How does a binder cover exposed aromatic rings while also satisfying the charged and hydroxyl-bearing side chains among them? That is the problem at this site on a DUF427 domain-containing protein from Actinomycetota. The binder is a nanobody.

Target sequence: MSSGHTVTIAPADAHVEVRLGDVVLADSRRALRLDETGLPPRYYVPKDDVRMDLLEPTTFHTTCPFKGQASYWSVEVAGTRHDGLAWAYETPIDGATDIAGHLSFYPDRAEVRVDGDAI

Starting nanobody: EVQLVESGGGLVQPGGSLRLSCTTSTSLSYFPLLGWYRQAPGKQRELVASILIDGSTNYADSMKGRFTISRDNARNTVFLEMNNLTTEDTAVYYCNAIRIVGSTKAKDYWGQGTQVTVSS

In silico complex, binder last:
């Protein structure tokens, strides 16, 4: 199989909301949709639309060969910590550069809604 | 307490295929990094493949094109499909999961391993 792996990034053209309990962690109409071969779509929210005051960076990192190094954030809501709930590619490699300055959240651990639909 | 249970190992002829499974006792969403490692007798444990929280995969150079890691979040299971096996692939294969703890720590979880033997 040839090198058929692709990453495409475009405006989501949607309202993306991320909640944990009663707290809205992100609320944006400027999110990016990332489509990657063999993976479900992921939504990347600009940091300006994220409650960064609730997020604590971690020293944990992983490396994706197609997007670069990922960093991880924990969040504290109502006195409870949720470690590694969000990630970002802060210096994404070519093909993914548009997601710099954006965070994504894992929908199994936070409620992520796109135009009202939980994903 | 997180538990990882590997299965699917066994005896296979050269050129054959196996699918390894690793079932976790908790949701895979807690593990930004999951992987398969292997250890042959007298050798150090080495990475075979890893899969990130966003689904991105990494492979050791010698495994590319022959091995595929994947995950099924609904069943809390990570898979390793191994094709075109040779006697050099004989090893105990271990599932590994990494959880972030606070801001500065990470915790590794390891299964007990499953034996893969490639022999005529």
């Amino acid at each position: 199989m040839s090198s058929g792996h692709t990453v495409t990034i475009a405006p989501a053209d949607a309202h993306v909301e991320v909640r944990l309990g009663d707290v809205v962690l992100a609320d944006s109409r400027r999110a990016l949709r990332l489509d990657e071969t063999g993976l479900p779509p992921r939504y990347y929210v600009p940091k300006d639309d994220v409650r960064m005051d609730l997020l604590e960076p971690t020293t944990f990192h992983t490396t994706c060969p197609f997007k670069g190094q990922a960093s991880y954030w924990s969040v504290e809501v109502a006195g409870t910590r949720h470690d590694g709930l969000a990630w970002a590619y802060e210096t994404p490699i070519d093909g993914a550069t548009d997601i710099a300055g954006h965070l994504s959240f894992y929908p199994d651990r936070a409620e992520v809604r796109v135009d009202g639909d939980a994903i | 307490e997180v538990q990882l249970v590997e299965s699917g190992g066994g005896l296979v002829q050269p050129g054959g295929s196996l699918r390894l499974s690793c079932t976790t006792s908790t949701s895979l969403s807690y593990f930004p990094l999951l992987g398969w490692y292997r250890q042959a007798p007298g050798k150090q444990r080495e990475l075979v493949a890893s899969i990130l929280i966003d689904g991105s995969t990494n492979y050791a150079d010698s495994m590319k094109g022959r091995f595929t890691i994947s995950r099924d979040n609904a069943r809390n299971t990570v898979f390793l499909e191994m094709n075109n096996l040779t006697t050099e692939d004989t090893a105990v294969y271990y599932c590994n999961a990494i959880r972030i703890v606070g801001s500065t720590k990470a915790k590794d979880y390891w299964g007990q391993g499953t034996q893969v033997t490639v022999s005529s």

All structures and binding outcomes here are computed, not measured. Numbering runs sequentially along each chain rather than by an antibody scheme. Each trial makes one mutation in the best nanobody so far, called the reference.

## Trial 1: I98T

Would the I98T variant bind more weakly than the reference, or more strongly?

Result: More strongly, by prediction. In CDR3, Ile98 rests against target Phe60, and the smaller, more polar threonine does too, so the contacts do not explain the gain. I98T is carried forward.

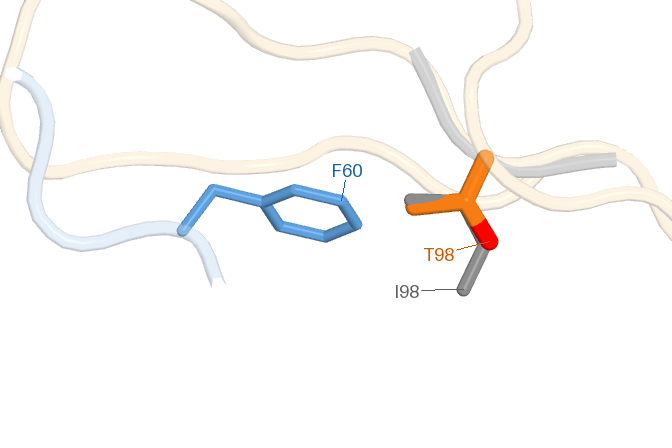
I98T beside target Phe60, with the old side chain gray, the new one orange and target residues blue. Each close-up shows one of several predicted models, with close polar atoms joined by dashes; only those that persist from model to model count as bonds in the text.

## Trial 2: V101E

Where does V101E land relative to the reference?

Result: Far below it in predicted binding. Val101 in CDR3 only grazes target Asp83. A glutamate might repel that carboxylate, but the variant cannot be placed reliably, so this remains a guess.

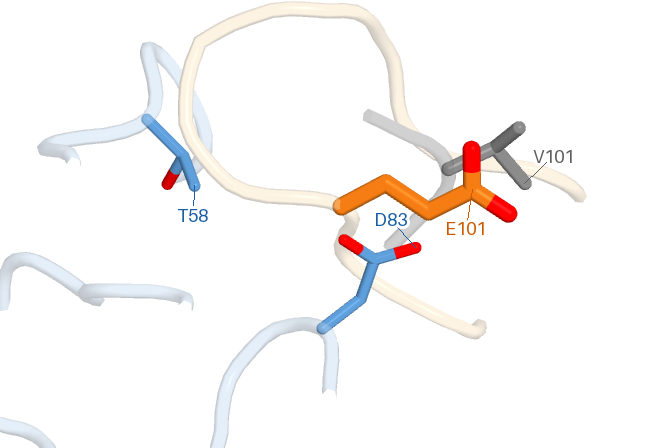
V101E laid onto the reference pose, near target Thr58 and Asp83.

## Trial 3: S103Q

Should S103Q be avoided?

Result: Yes, predicted binding drops sharply. Ser103 in CDR3 touches target Glu56 and hydrogen-bonds, backbone to backbone, with target Thr59. The longer glutamine may disturb that close pairing, although its pose is too uncertain to tell.

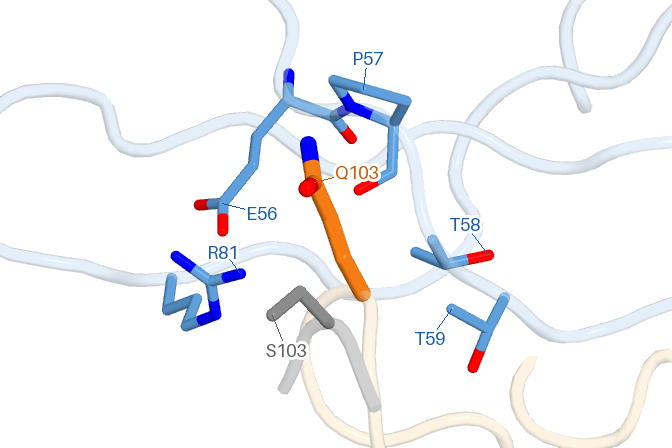
S103Q laid onto the reference pose, near target Glu56, Thr59 and Arg81.

## Trial 4: N58D

What does N58D do to binding?

Result: It is predicted to enhance it. Asn58 in CDR2 touches target Pro65 and hydrogen-bonds to the backbone of target Thr63. Aspartate keeps only the proline contact. Its charge may help, but no new contact accounts for the gain. N58D joins the reference.

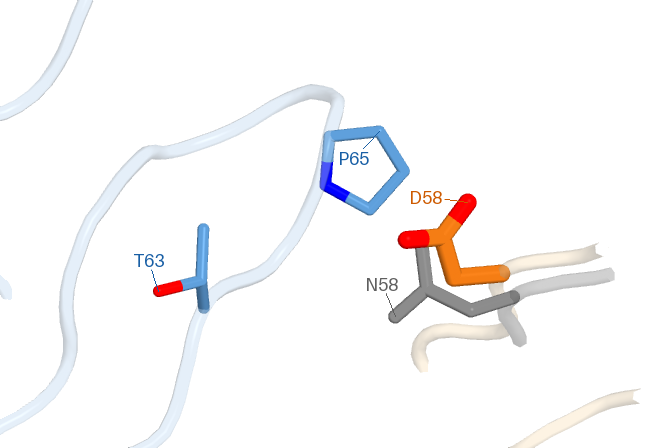
N58D beside target Thr63 and Pro65.

## Trial 5: I53P

How would you describe the impact of I53P on binding?

Result: Negative, as modelled. Ile53 in CDR2 nestles against target Tyr72, Trp87 and Tyr106. Proline gives up Trp87, and binder Asn73 loses its hydrogen bond to Tyr106. New hydrogen bonds, joining the proline backbone to target Arg42 and binder Ser29 to target Asp108, apparently do not compensate.

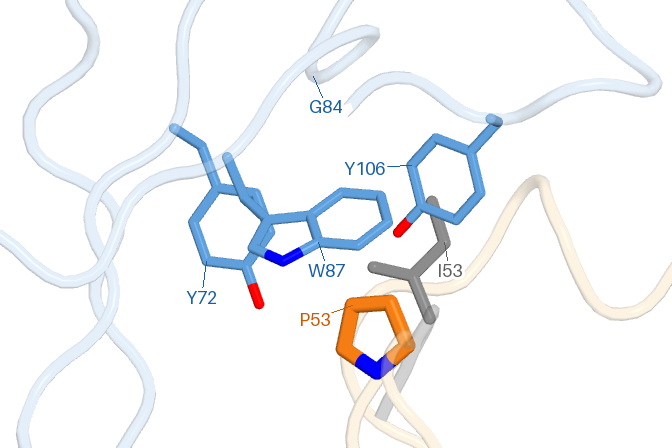
I53P among target Tyr72, Trp87 and Tyr106.

## Trial 6: L52H

Is L52H positive, negative or null for affinity?

Result: Negative, by prediction. Leu52 in CDR2 lies against target Thr62 and Cys64. Histidine hydrogen-bonds to Thr62 and the backbone of target Thr63 but leaves Cys64. Taking a polar ring out of water may cost more than those bonds return.

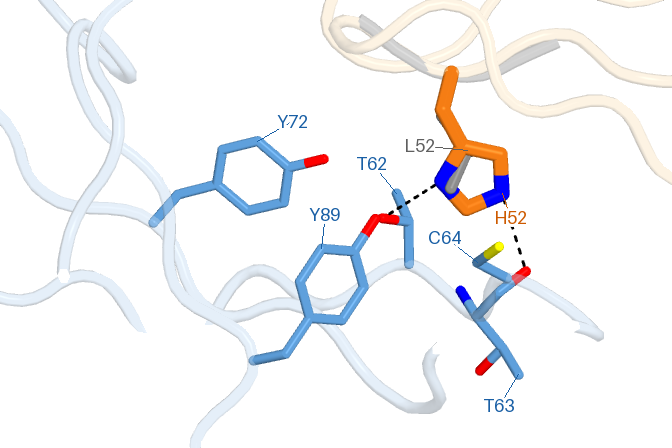
L52H beside target Thr62, Thr63 and Cys64.

## Trial 7: G102W

Would the G102W variant bind more weakly or more strongly?

Result: Probably neither; the predictions are roughly equal. The backbone of Gly102 in CDR3 hydrogen-bonds to target Asp83. Tryptophan retains that bond, adds a backbone bond to target Ser74, and spreads over target Glu56, Ser74, Val75, Glu76 and Arg81. This largely polar surface may offer an indole little reward. Glycine stays.

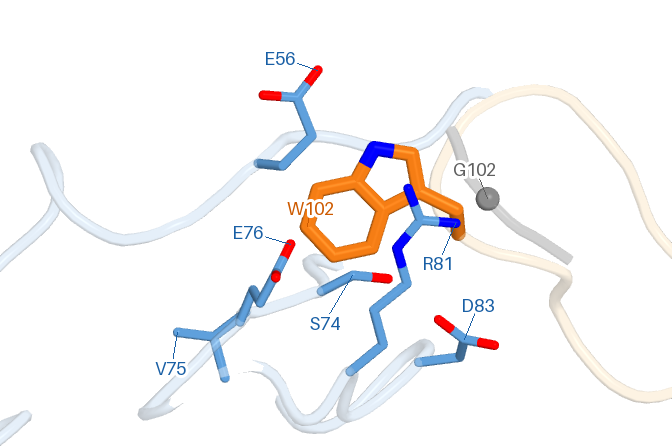
G102W near target Glu56, Ser74, Arg81 and Asp83.

## Trial 8: S103G

Where does S103G land relative to the reference?

Result: Far below it, as computed. The backbone of binder Ser103 pairs with target Thr59, whereas the variant has no trustworthy pose. Since glutamine also fares badly, the loop may need a residue that is small yet less flexible than glycine.

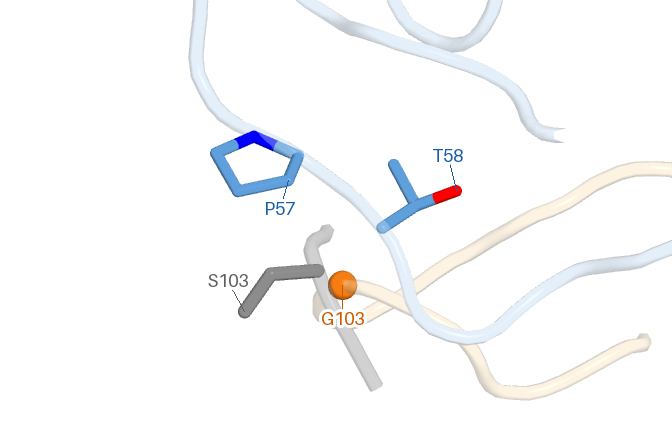
S103G laid onto the reference pose, near target Pro57 and Thr58.

## Trial 9: I100A

Should I100A be avoided?

Result: Yes, expected binding falls steeply. Ile100 in CDR3 spans target Thr58, Phe60, Tyr72 and Asp83, while alanine reaches only Phe60. A lone methyl probably leaves this partly aromatic patch underfilled.

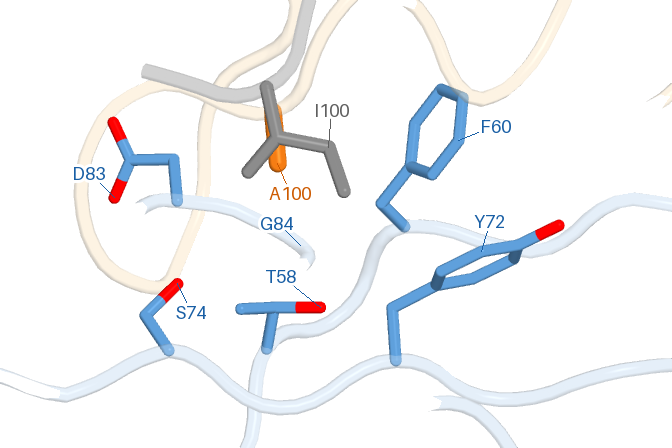
I100A among target Thr58, Phe60, Tyr72 and Asp83.

## Trial 10: Y30G

What does Y30G do to binding?

Result: It leaves predicted binding about unchanged. Tyr30 in CDR1 leans on target Arg109, which glycine hardly reaches, so the ring seems to contribute little. The reference keeps tyrosine.

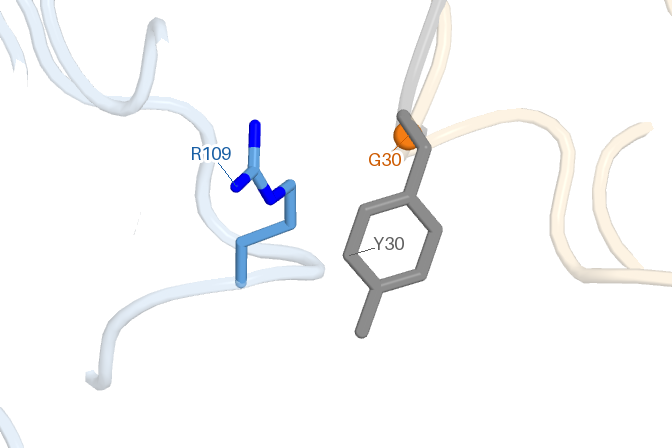
Y30G beside target Arg109.

## Trial 11: I53F

How would you describe the impact of I53F?

Result: Negative for modelled binding. Like isoleucine, phenylalanine meets target Tyr72, Trp87 and Tyr106. However, binder Asp54 loses contact with Trp87, and binder Asp58 with target Pro65. The bulkier ring may nudge the rest of CDR2 out of place.

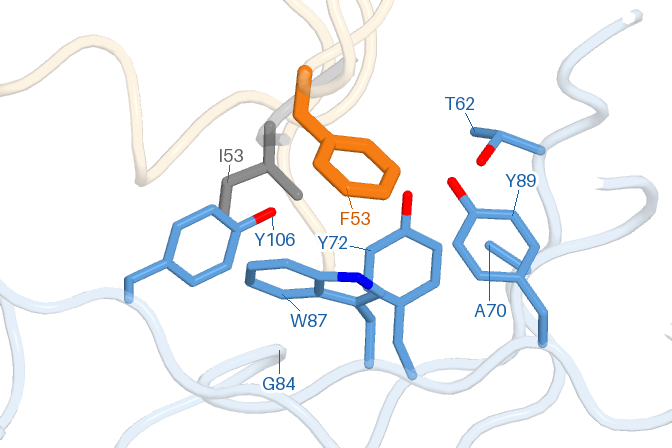
I53F among target Tyr72, Trp87, Tyr89 and Tyr106.

## Trial 12: L52V

Is L52V positive, negative or null for affinity?

Result: Roughly null, by prediction. Valine keeps leucine's contact with target Thr62 but falls short of target Cys64. This suggests that histidine's penalty comes from its polarity or shape more than from losing Cys64. Leucine stays in the reference.

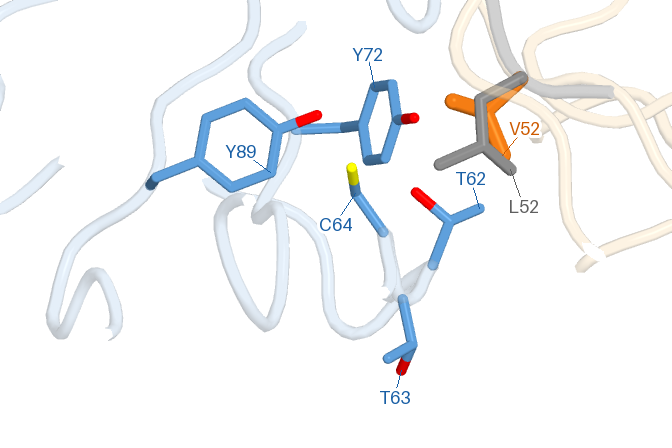
L52V beside target Thr62, Thr63 and Cys64.

## Trial 13: D58Y

Would the D58Y variant bind more weakly or more strongly?

Result: More weakly, as modelled. Binder Asp58 sits against target Pro65, whereas tyrosine finds no lasting partner, perhaps because its ring fits poorly here. A new hydrogen bond between binder framework Arg71 and target Tyr106 does not rescue the variant.

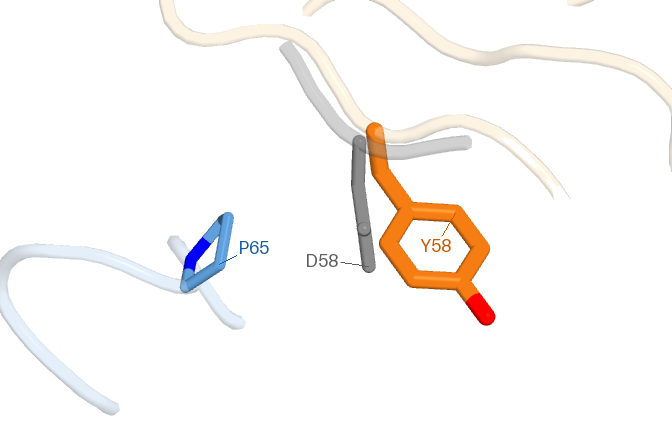
D58Y near target Pro65.

## Trial 14: L52M

Where does L52M land relative to the reference?

Result: Above it in predicted binding. Methionine preserves leucine's contacts with target Thr62 and Cys64 and adds target Thr63, while binder Ser103 picks up contact with target Glu56. A flexible, nonpolar chain plausibly follows this strand without histidine's cost of shedding water. L52M is carried forward.

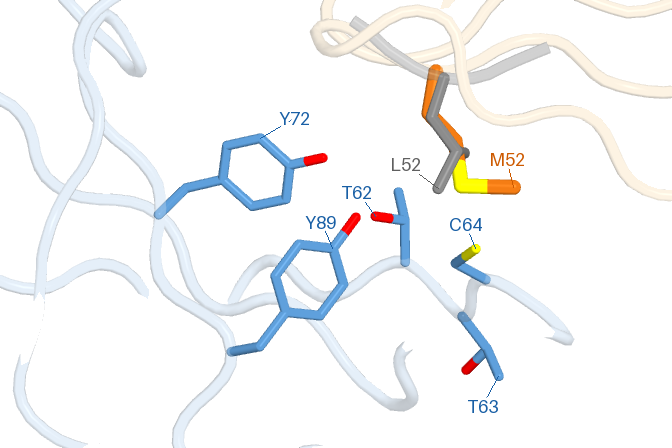
L52M beside target Thr62, Thr63 and Cys64.

## Trial 15: D54W

Should D54W be avoided?

Result: Yes, computed binding drops greatly. Asp54 in CDR2 forms a salt bridge with target Lys67 and hydrogen-bonds to target Tyr89 and, through its backbone, target Arg42. Tryptophan forfeits these bonds, keeps contact with target Trp87, and lies against target Arg42, Tyr106 and Pro107.

Binder Ser56 gains a hydrogen bond to target Glu36, but binder Ser29, Leu33 and Ile53 part from target Tyr106, Phe60 and Tyr72, respectively. Lost charge pairing and added bulk probably both hurt.

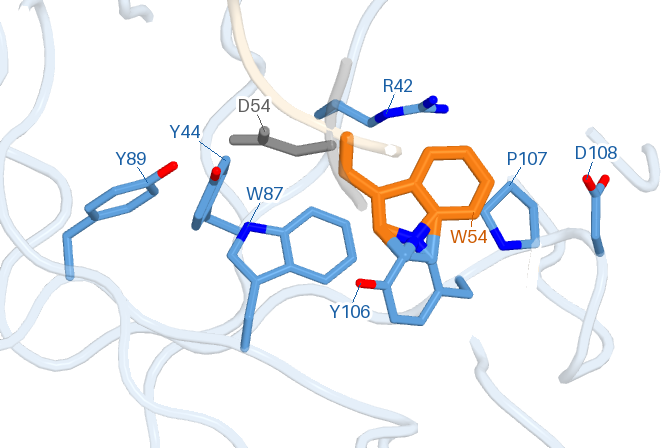
D54W among target Arg42, Trp87, Tyr89 and Tyr106.

## Trial 16: D58V

What does D58V do to binding?

Result: It is predicted to impair it. Aspartate rests on target Pro65, while valine only brushes that residue and target Thr63. Binder Arg71 no longer sits near the like-charged target Arg42, yet the variant still loses. With asparagine and tyrosine also trailing aspartate, this position seems to prefer a compact acid.

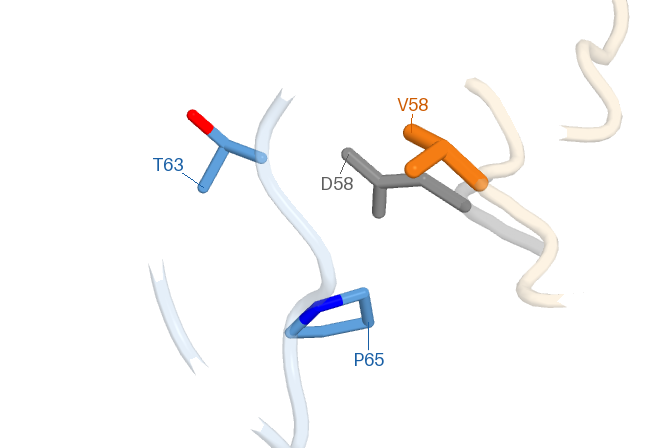
D58V beside target Thr63 and Pro65.

## Trial 17: I53P

How would you describe the impact of I53P now that its neighbor is binder Met52?

Result: Strongly negative, by prediction. This time proline keeps isoleucine's contacts with target Tyr72, Trp87 and Tyr106, and its backbone again bonds to target Arg42. Binder Asn73 again loses its hydrogen bond to Tyr106, and binder Leu33 leaves target Phe60. Losing Trp87 therefore cannot explain both proline trials; a constrained backbone that shifts other contacts is a likelier cause.

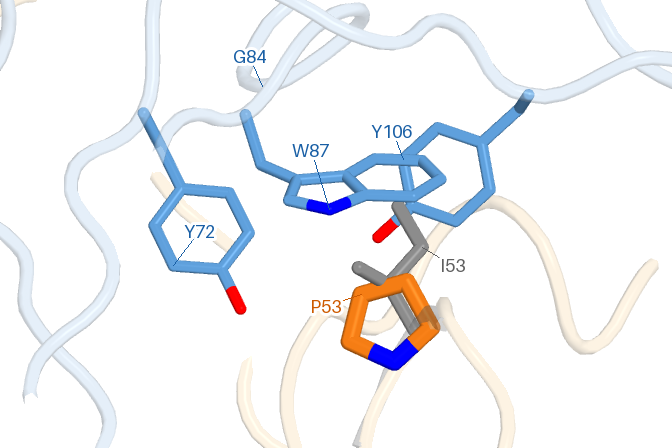
I53P among target Tyr72, Gly84, Trp87 and Tyr106.

## What the target wants

The best design combines I98T, N58D and L52M. Its predicted binding is far better than the starting nanobody's, and its interface is modelled with confidence.

Final nanobody: EVQLVESGGGLVQPGGSLRLSCTTSTSLSYFPLLGWYRQAPGKQRELVASIMIDGSTDYADSMKGRFTISRDNARNTVFLEMNNLTTEDTAVYYCNATRIVGSTKAKDYWGQGTQVTVSS

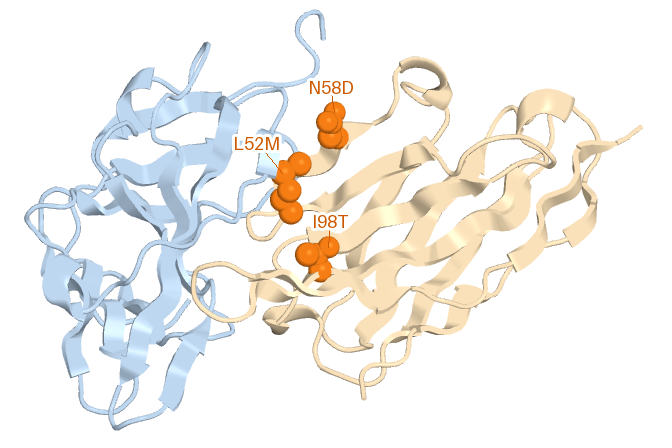
The final complex, with the target pale blue, the binder pale orange and the I98T, N58D and L52M side chains as orange spheres.

In the binder's CDR2, the predictions favor flexible, nonpolar Met52 along the target's Thr62 to Cys64 strand, aliphatic Ile53 against its aromatic cluster, Asp54 paired with its Lys67 and Tyr89, and Asp58 beside its Pro65. In CDR3, they favor threonine over isoleucine at 98, a substantial hydrophobic side chain such as Ile100 over target Phe60 and Tyr72, and small Ser103 where the backbones pair. Binder positions 30 and 102 each tolerate the large size change tried, without benefit.

The predictions argue against histidine at binder position 52, proline or phenylalanine at 53, tryptophan at 54, tyrosine or valine at 58, alanine at 100, glutamate at 101, and glycine or glutamine at 103. Although the site is rich in aromatic rings, none of the aromatic substitutions tried improves predicted binding; matching local shape and charge appears to matter more.